Target, MoaB/Mog domain-containing protein from Thermotogota: MYTASILRVLESGYDESNYTIELCKRILAKFGFEVYTQESVEPVMSALKEAIFSTARDSELVIVLGGTGLLREDIATEAVLSIIDKRAQGLEISMVHNALKKNHEFSLYRCAAGTILNSVVLSVPGQKDAVEWYLEPVLNTIKTLLDKWRRTQYDADETHG

Starting minibinder: RRRRGRSPSEDLVEFLPKFFDPDGNVYDEDDYDDDDIAAFLAELRGVAGSVDSMTADEAIAFAFRLLAKYGLDGEATRKRIARFIRRLFARQ

The two are predicted to dock like this:
Amino acid sequence: MYTASILRVLESGYDESNYTIELCKRILAKFGFEVYTQESVEPVMSALKEAIFSTARDSELVIVLGGTGLLREDIATEAVLSIIDKRAQGLEISMVHNALKKNHEFSLYRCAAGTILNSVVLSVPGQKDAVEWYLEPVLNTIKTLLDKWRRTQYDADETHG
Amino acid sequence: RRRRGRSPSEDLVEFLPKFFDPDGNVYDEDDYDDDDIAAFLAELRGVAGSVDSMTADEAIAFAFRLLAKYGLDGEATRKRIARFIRRLFARQ
């Protein structure tokens, strides 16, 4: 069982869709992730940076939903890129490839994938169909990385340096 | 469940440089001089270890004094950093 958390980026100070959050939870559960927290975050860089880092401390997977378009206020992808230590370009390509096979209009949305604090952080579009298309191609691959980190982490604990 | 081996001071030293990294294309509510940020971060690395023996309220007061010394204590900055520090101390 793996831990995940959801950060939903608010638009114009309100949030209209609980459906996408519930779909995200179902997809995560299907792949063996348990959602630990869900939180709405203002589309402000300082708020996004704080929420992403704090959530990555406590979850193995952080999903940042929305704020991925090309408008001035769409800054969530930049916030994720500013927080991660290593960019996972292969995950990004897998997500975009699957989404574009389904709907080429998703070429107008950005995404990001990377790691920090032995957690994986994803920036993905918040439209209902996008959640499935972006997450399904990568969740099993992400578990491979989490398993490697768990082995290293447990070995260090047992040896007690 | 919390990651093993991370102290409050380690997370503070890792987060605050990322928090203050100005993106020339994206703005926050507070606008600071890069030299002041660099000086703050340099001192933070030297003194952050004391946070590990503090309460959350003490750590917030400590952080606010250090921010004020370098003129980085804008309202939005204080709000986010206080929230971050509370979360550092609240989770197990």
């Amino acid at each position: 069982m793996y831990t995940a958390s959801i950060l939903r980026v608010l638009e114009s100070g309100y949030d209209e869709s609980n459906y996408t959050i519930e779909l995200c939870k179902r997809i995560l559960a299907k792949f063996g992730f348990e959602v630990y927290t869900q939180e709405s975050v203002e589309p402000v860089m300082s708020a996004l940076k704080e929420a992403i880092f704090s959530t990555a401390r406590d979850s193995e997977l952080v999903i940042v939903l929305g704020g991925t378009g090309l408008l001035r206020e769409d800054i969530a992808t930049e916030a994720v890129l500013s927080i991660i230590d290593k960019r996972a370009q292969g995950l990004e390509i897998s997500m975009v490839h699957n989404a574009l096979k389904k709907n080429h209009e998703f070429s107008l949305y950005r995404c990001a994938a990377g790691t920090i604090l032995n957690s994986v952080v994803l920036s993905v579009p918040g439209q209902k169909d996008a959640v499935e298309w972006y997450l399904e191609p990568v969740l099993n691959t992400i578990k491979t990385l989490l398993d490697k980190w768990r082995r290293t982490q447990y070995d260090a604990d047992e040896t007690h340096g | 469940r919390r990651r093993r081996g991370r102290s409050p001071s380690e997370d503070l030293v890792e987060f605050l440089p990322k928090f203050f990294d100005p993106d020339g294309n994206v703005y926050d509510e507070d606008d600071y001089d890069d030299d002041d940020i660099a000086a703050f971060l340099a001192e933070l690395r030297g003194v952050a270890g004391s946070v590990d023996s503090m309460t959350a309220d003490e750590a917030i007061a400590f952080a606010f004094r250090l921010l004020a010394k370098y003129g980085l204590d804008g309202e939005a900055t204080r709000k986010r950093i206080a929230r971050f520090i509370r979360r550092l101390f609240a989770r197990q």

All structures and binding outcomes here are computed, and none comes from experiment.

## Trial 1

What does R1H+R80T+A82R do to the starting binder?

Result: Computed binding goes up, and this design becomes the template, the running best for later edits. In helix 4, R80 pairs with target E42 and rests on S46 and A47, whereas the shorter T80 lies against target S46 and E50. H1 settles on target Y36, and position 82 makes no lasting contact. No edit can be credited alone.

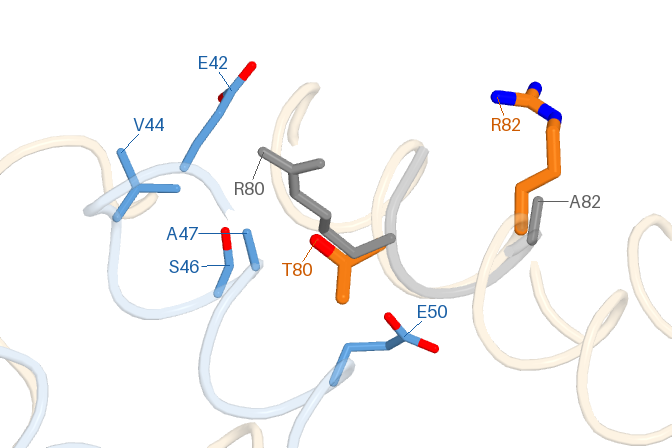
R80T and A82R near target E42, S46 and E50, with old side chains gray, new ones orange and target residues blue. In every panel, a dashed line is a polar contact in that particular model; the text follows the consensus of the predictions, so the two can differ.

## Trial 2

How does E14L+D28S+R91S compare with the template?

Result: It is predicted to stabilize the complex and becomes the template. In helix 1, L14 keeps E14's contact with target F53 while removing a negative charge near target D85, plausibly relieving repulsion. S91 adds a hydrogen bond to target R57. S28 loses D28's contact with target V44, but nearby binder residues N25, Y27 and E29 pick up target K49, E78 and S46, respectively.

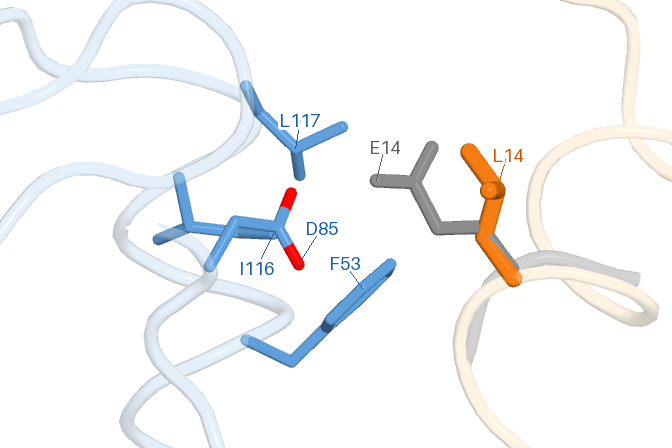
E14L beside target F53 and D85.

## Trial 3

What follows from D11Y+L14D+F84W?

Result: Computed binding goes down, so the template stays. Y11 trades a salt bridge with target R57 for packing on F53, R57 and L117. D14 puts negative charge back near target D85, while W84 covers target E50 and F53 as F84 does. The charge changes are plausible causes.

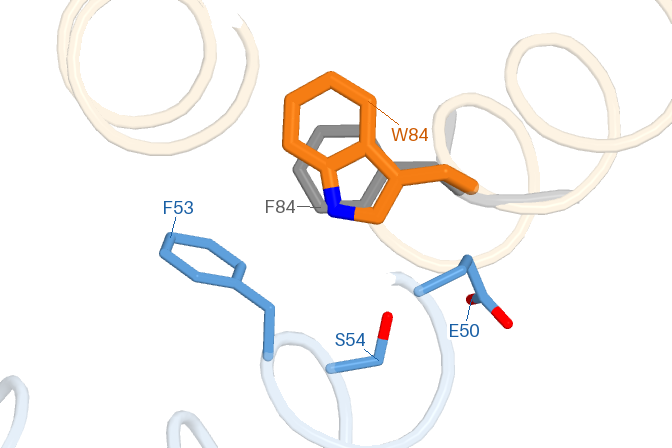
F84W beside target E50, F53 and S54.

## Trial 4

What is the effect of D11S+Y27L+Q92Y?

Result: The edits are predicted to destabilize the complex severely and are dropped. No reliable bound structure emerges, so only the old contacts offer clues. Serine cannot form D11's salt bridge with target R57, and leucine may not span target M45, I75 and E78 as the loop residue Y27 does. Q92 only grazes the target.

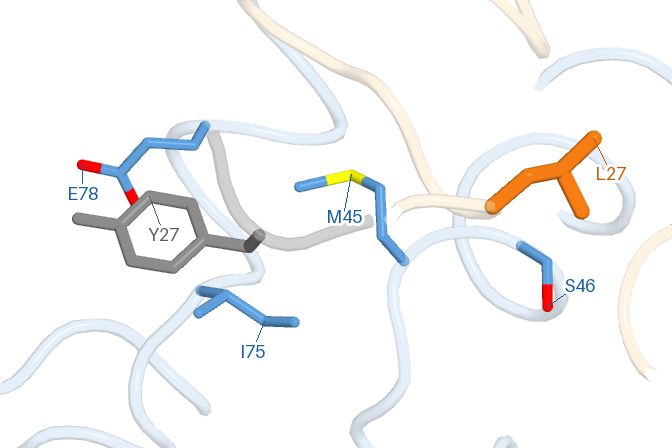
Y27L laid onto the template's pose, near target M45, I75 and E78.

## Trial 5

How does L14I+F19L+G24S fare?

Result: Computed binding is about level, and the template stays. I14 still covers target F53. L19 loses F19's packing on target K49 but keeps the backbone hydrogen bond to it and the contact with S46. S24 gains a hydrogen bond to target K49 as binder N25 loses its own, perhaps an even exchange.

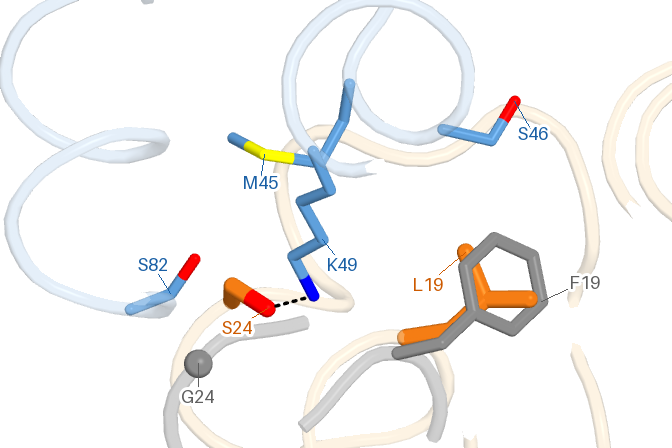
F19L and G24S near target S46 and K49.

## Trial 6

What happens with R3A+K18E+R87F?

Result: Computed binding falls sharply, leaving no trustworthy pose, and the edits are discarded. In the template, K18 pairs with target D85, hydrogen-bonds to the I83 backbone and rests on I83 and I116; glutamate would likely repel D85. Phenylalanine cannot replace R87's salt bridges to target E39 and E50. R3 has little contact to lose.

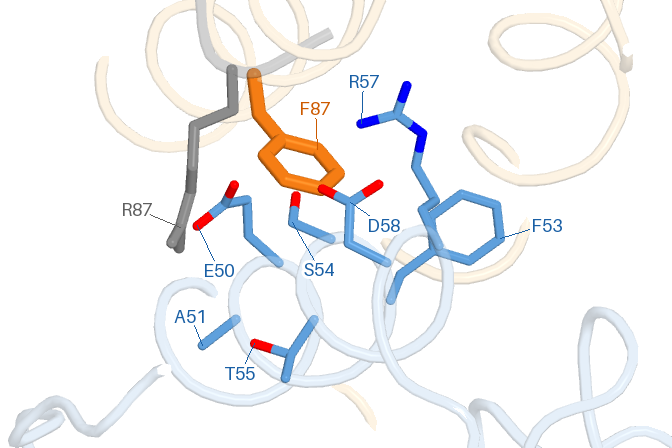
R87F laid onto the template's pose, near target E50, S54 and R57.

## Trial 7

Where does D11H+E29L+R87K leave the complex?

Result: A large destabilization is predicted, so the template stands. H11 lies on target F53 and R57 without the salt bridge. L29 loses E29's hydrogen bonds to target S46 and the M45 and S46 backbone. K87 still pairs with target E50 but not E39, suggesting that arginine's broader charged group matters, though the other losses could explain the drop.

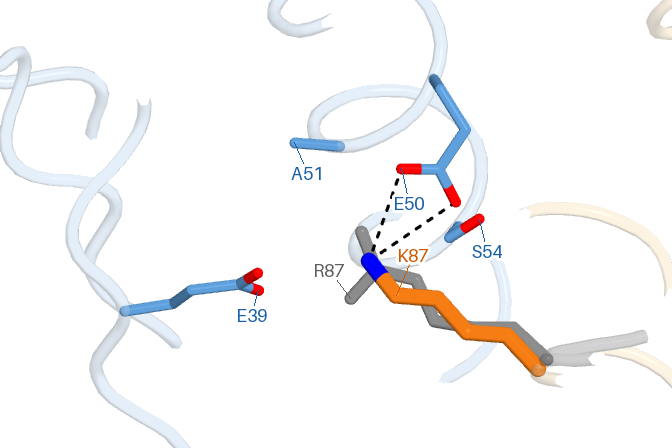
R87K near target E39 and E50.

## Trial 8

What does G24S+A76S+L88V do?

Result: Predicted stability is essentially unchanged, and the edits are not kept. S24 again takes over binder N25's hydrogen bond to target K49. S76 adds one to target S46, while the shorter V88 gives up most of L88's contact with target R57. These changes may cancel, or each may matter little.

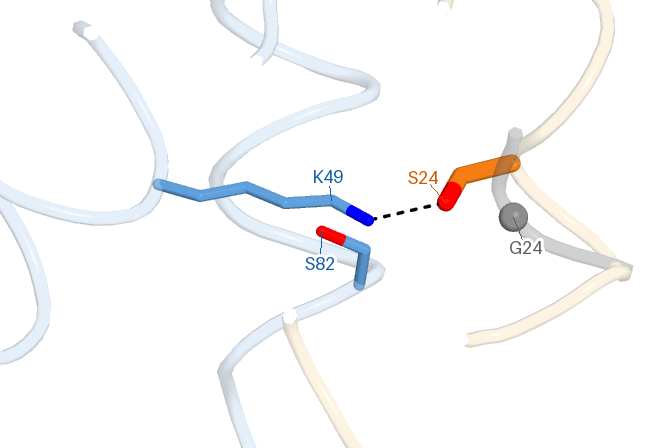
G24S near target K49 and S82.

## Trial 9

How does the complex respond to R6A+F19H+R87A?

Result: Computed binding goes down, and the template is retained. A6 leaves target L117, H19 only brushes target S46 and K49, and A87 loses the salt bridges to target E39 and E50. Binder E29 also loses its hold on the target backbone. The decline is milder than in trial 7, which suggests that position 87 alone does not explain that larger drop.

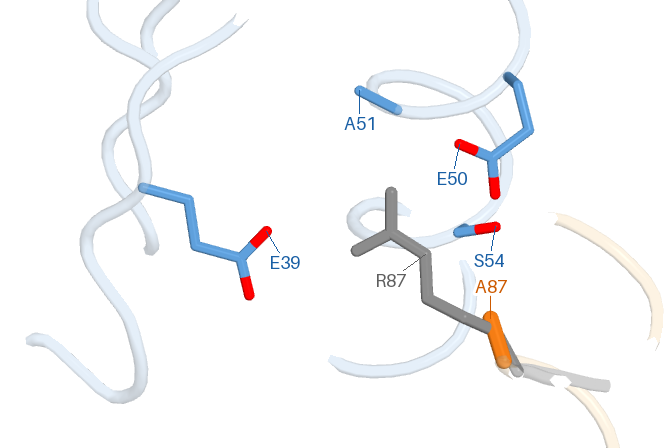
R87A near target E39, E50 and S54.

## Trial 10

What comes of D11R+A76K+Q92M?

Result: The set is predicted to destabilize the complex greatly, yields no dependable pose and is set aside. R11 would face target R57 with a like charge where D11 offers an opposite one. A76 and Q92 make only slight contact, although a long lysine at 76 might crowd target S46.

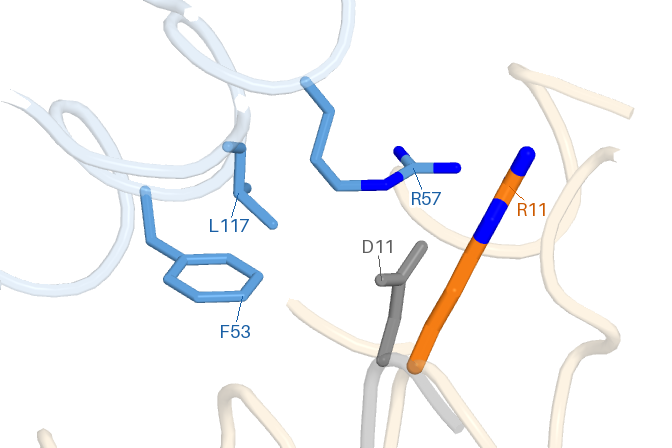
D11R laid onto the template's pose, near target F53, R57 and L117.

## Trial 11

How does F15A+K18F+Y27I compare?

Result: Computed binding drops steeply, with no credible pose, so the template stays. Alanine removes the F15 ring that lies across target K49, E50 and F53. F18 cannot pair with target D85, and I27 lacks tyrosine's reach along target M45, I75 and E78. Any of these could be responsible.

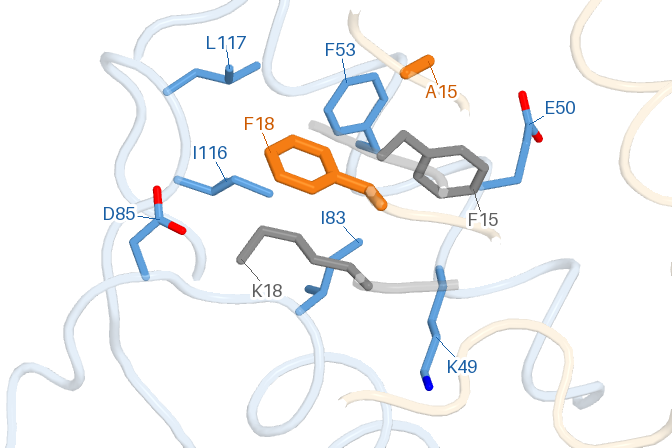
K18F and F15A near target K49, F53, I83 and D85.

## Trial 12

What is the outcome of R4S+F84R+S91D?

Result: The complex is predicted to be much less stable, and the edits are dropped. S4 loses R4's salt bridge to target D157. R84 keeps F84's packing partners and pairs with target E50, but sits near the positive R57. Likewise, D91 pairs with target R57 but approaches the negative D58. On this surface of mixed charge, repulsion may offset new salt bridges.

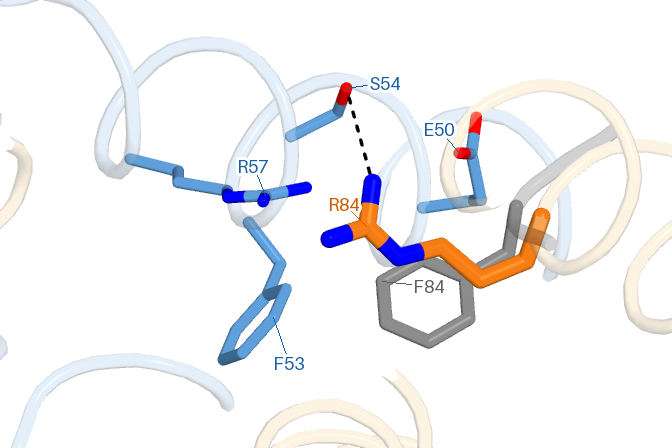
F84R among target E50, F53, S54 and R57.

## Trial 13

What does R4S+L14F+T80R bring?

Result: Computed binding goes down a long way, and the template is kept. S4 again loses target D157. F14 extends beyond target F53 to D85, I116 and L117, evidently without a net benefit to this design. R80 regains target E42 but gives up T80's hydrogen bond to S46 and packing on E50. The reversal is consistent with T80 helping in trial 1, without isolating it.

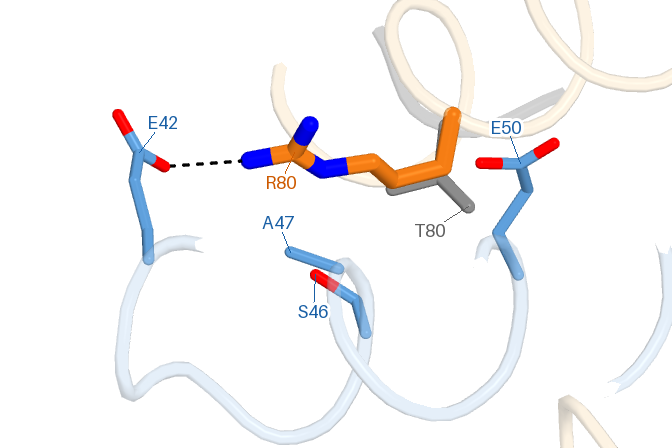
T80R near target E42, S46, A47 and E50.

## Trial 14

What happens under K18S+E29Y+F84L?

Result: Strong destabilization is predicted, no pose is reliable, and the template remains. Serine lacks the length and charge that K18 presents to target I83, I116 and D85. Tyrosine is unlikely to reproduce E29's hydrogen bonds at target M45 and S46, and leucine offers target E50 and F53 less surface than F84.

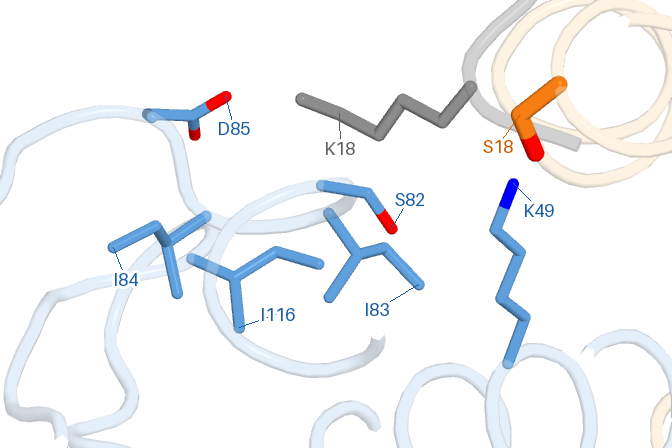
K18S near target I83, D85 and I116.

## Trial 15

How does R6D+Y27F+F84M fare?

Result: Computed binding is far lower, so the edits are not carried forward. D6 loses target L117, while M84 preserves contact with target E50 and F53. F27 lacks only tyrosine's hydroxyl, yet no longer rests on target M45, I75 or E78. That hydroxyl may help seat the loop, though the contacts do not show how.

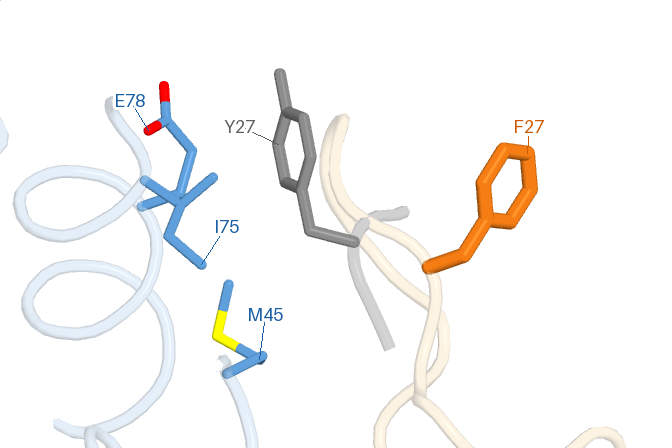
Y27F near target M45, I75 and E78.

## Trial 16

What is the effect of R2K+F19L+F84Q?

Result: It is predicted to destabilize the complex, and the template holds. Position 2 only skims the target with either side chain. L19 again loses packing on target K49, a change tolerated in trial 5 alongside different edits. Suspicion therefore falls on the polar Q84, which touches target E50 but leaves F53.

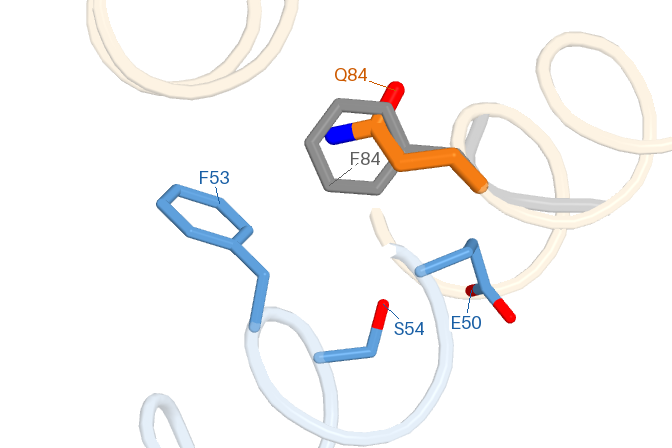
F84Q near target E50, F53 and S54.

## What the target wants

The best design overall comes from trial 2 and carries R1H+E14L+D28S+R80T+A82R+R91S. Its computed binding is far above that of the start.

Final sequence: HRRRGRSPSEDLVLFLPKFFDPDGNVYSEDDYDDDDIAAFLAELRGVAGSVDSMTADEAIAFAFRLLAKYGLDGEATRKTIRRFIRRLFASQ

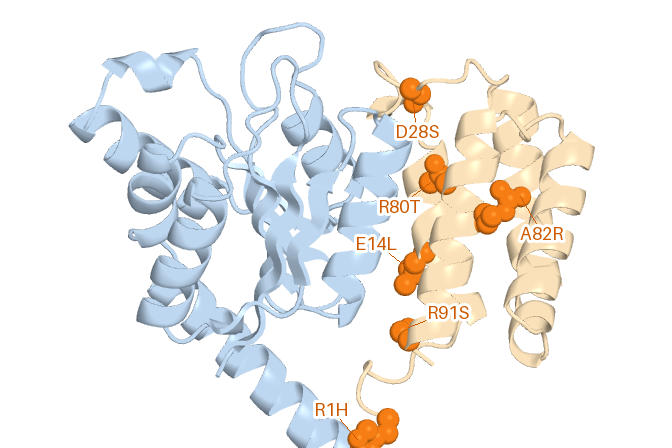
The final complex, with the target pale blue, the binder pale orange and side chains that differ from the start as orange spheres.

Because edits always come in groups, preferences at single positions are inferences. The predictions favor nonpolar cover for target F53, supplied by leucine or isoleucine at binder position 14 and phenylalanine at 15 and 84. Around it they favor matched charges: binder D11 with target R57, K18 with D85, R83 and R87 with E39 and E50, and R4 with D157.

Near target M45 and S46, the predictions favor binder Y27 for packing, with E29 and T80 for hydrogen bonds. Binder R6 rests on target L117, and neutral S91 suits R57 without confronting D58. Binder positions 19, 24, 76 and 88 appear to tolerate the modest edits of trials 5 and 8.

The changes to avoid, by these predictions, are an acid at binder position 14, replacement of D11, K18 or Y27, and charged or polar substitutes for F84. An added contact is a poor guide if it costs a salt bridge or brings like charges together.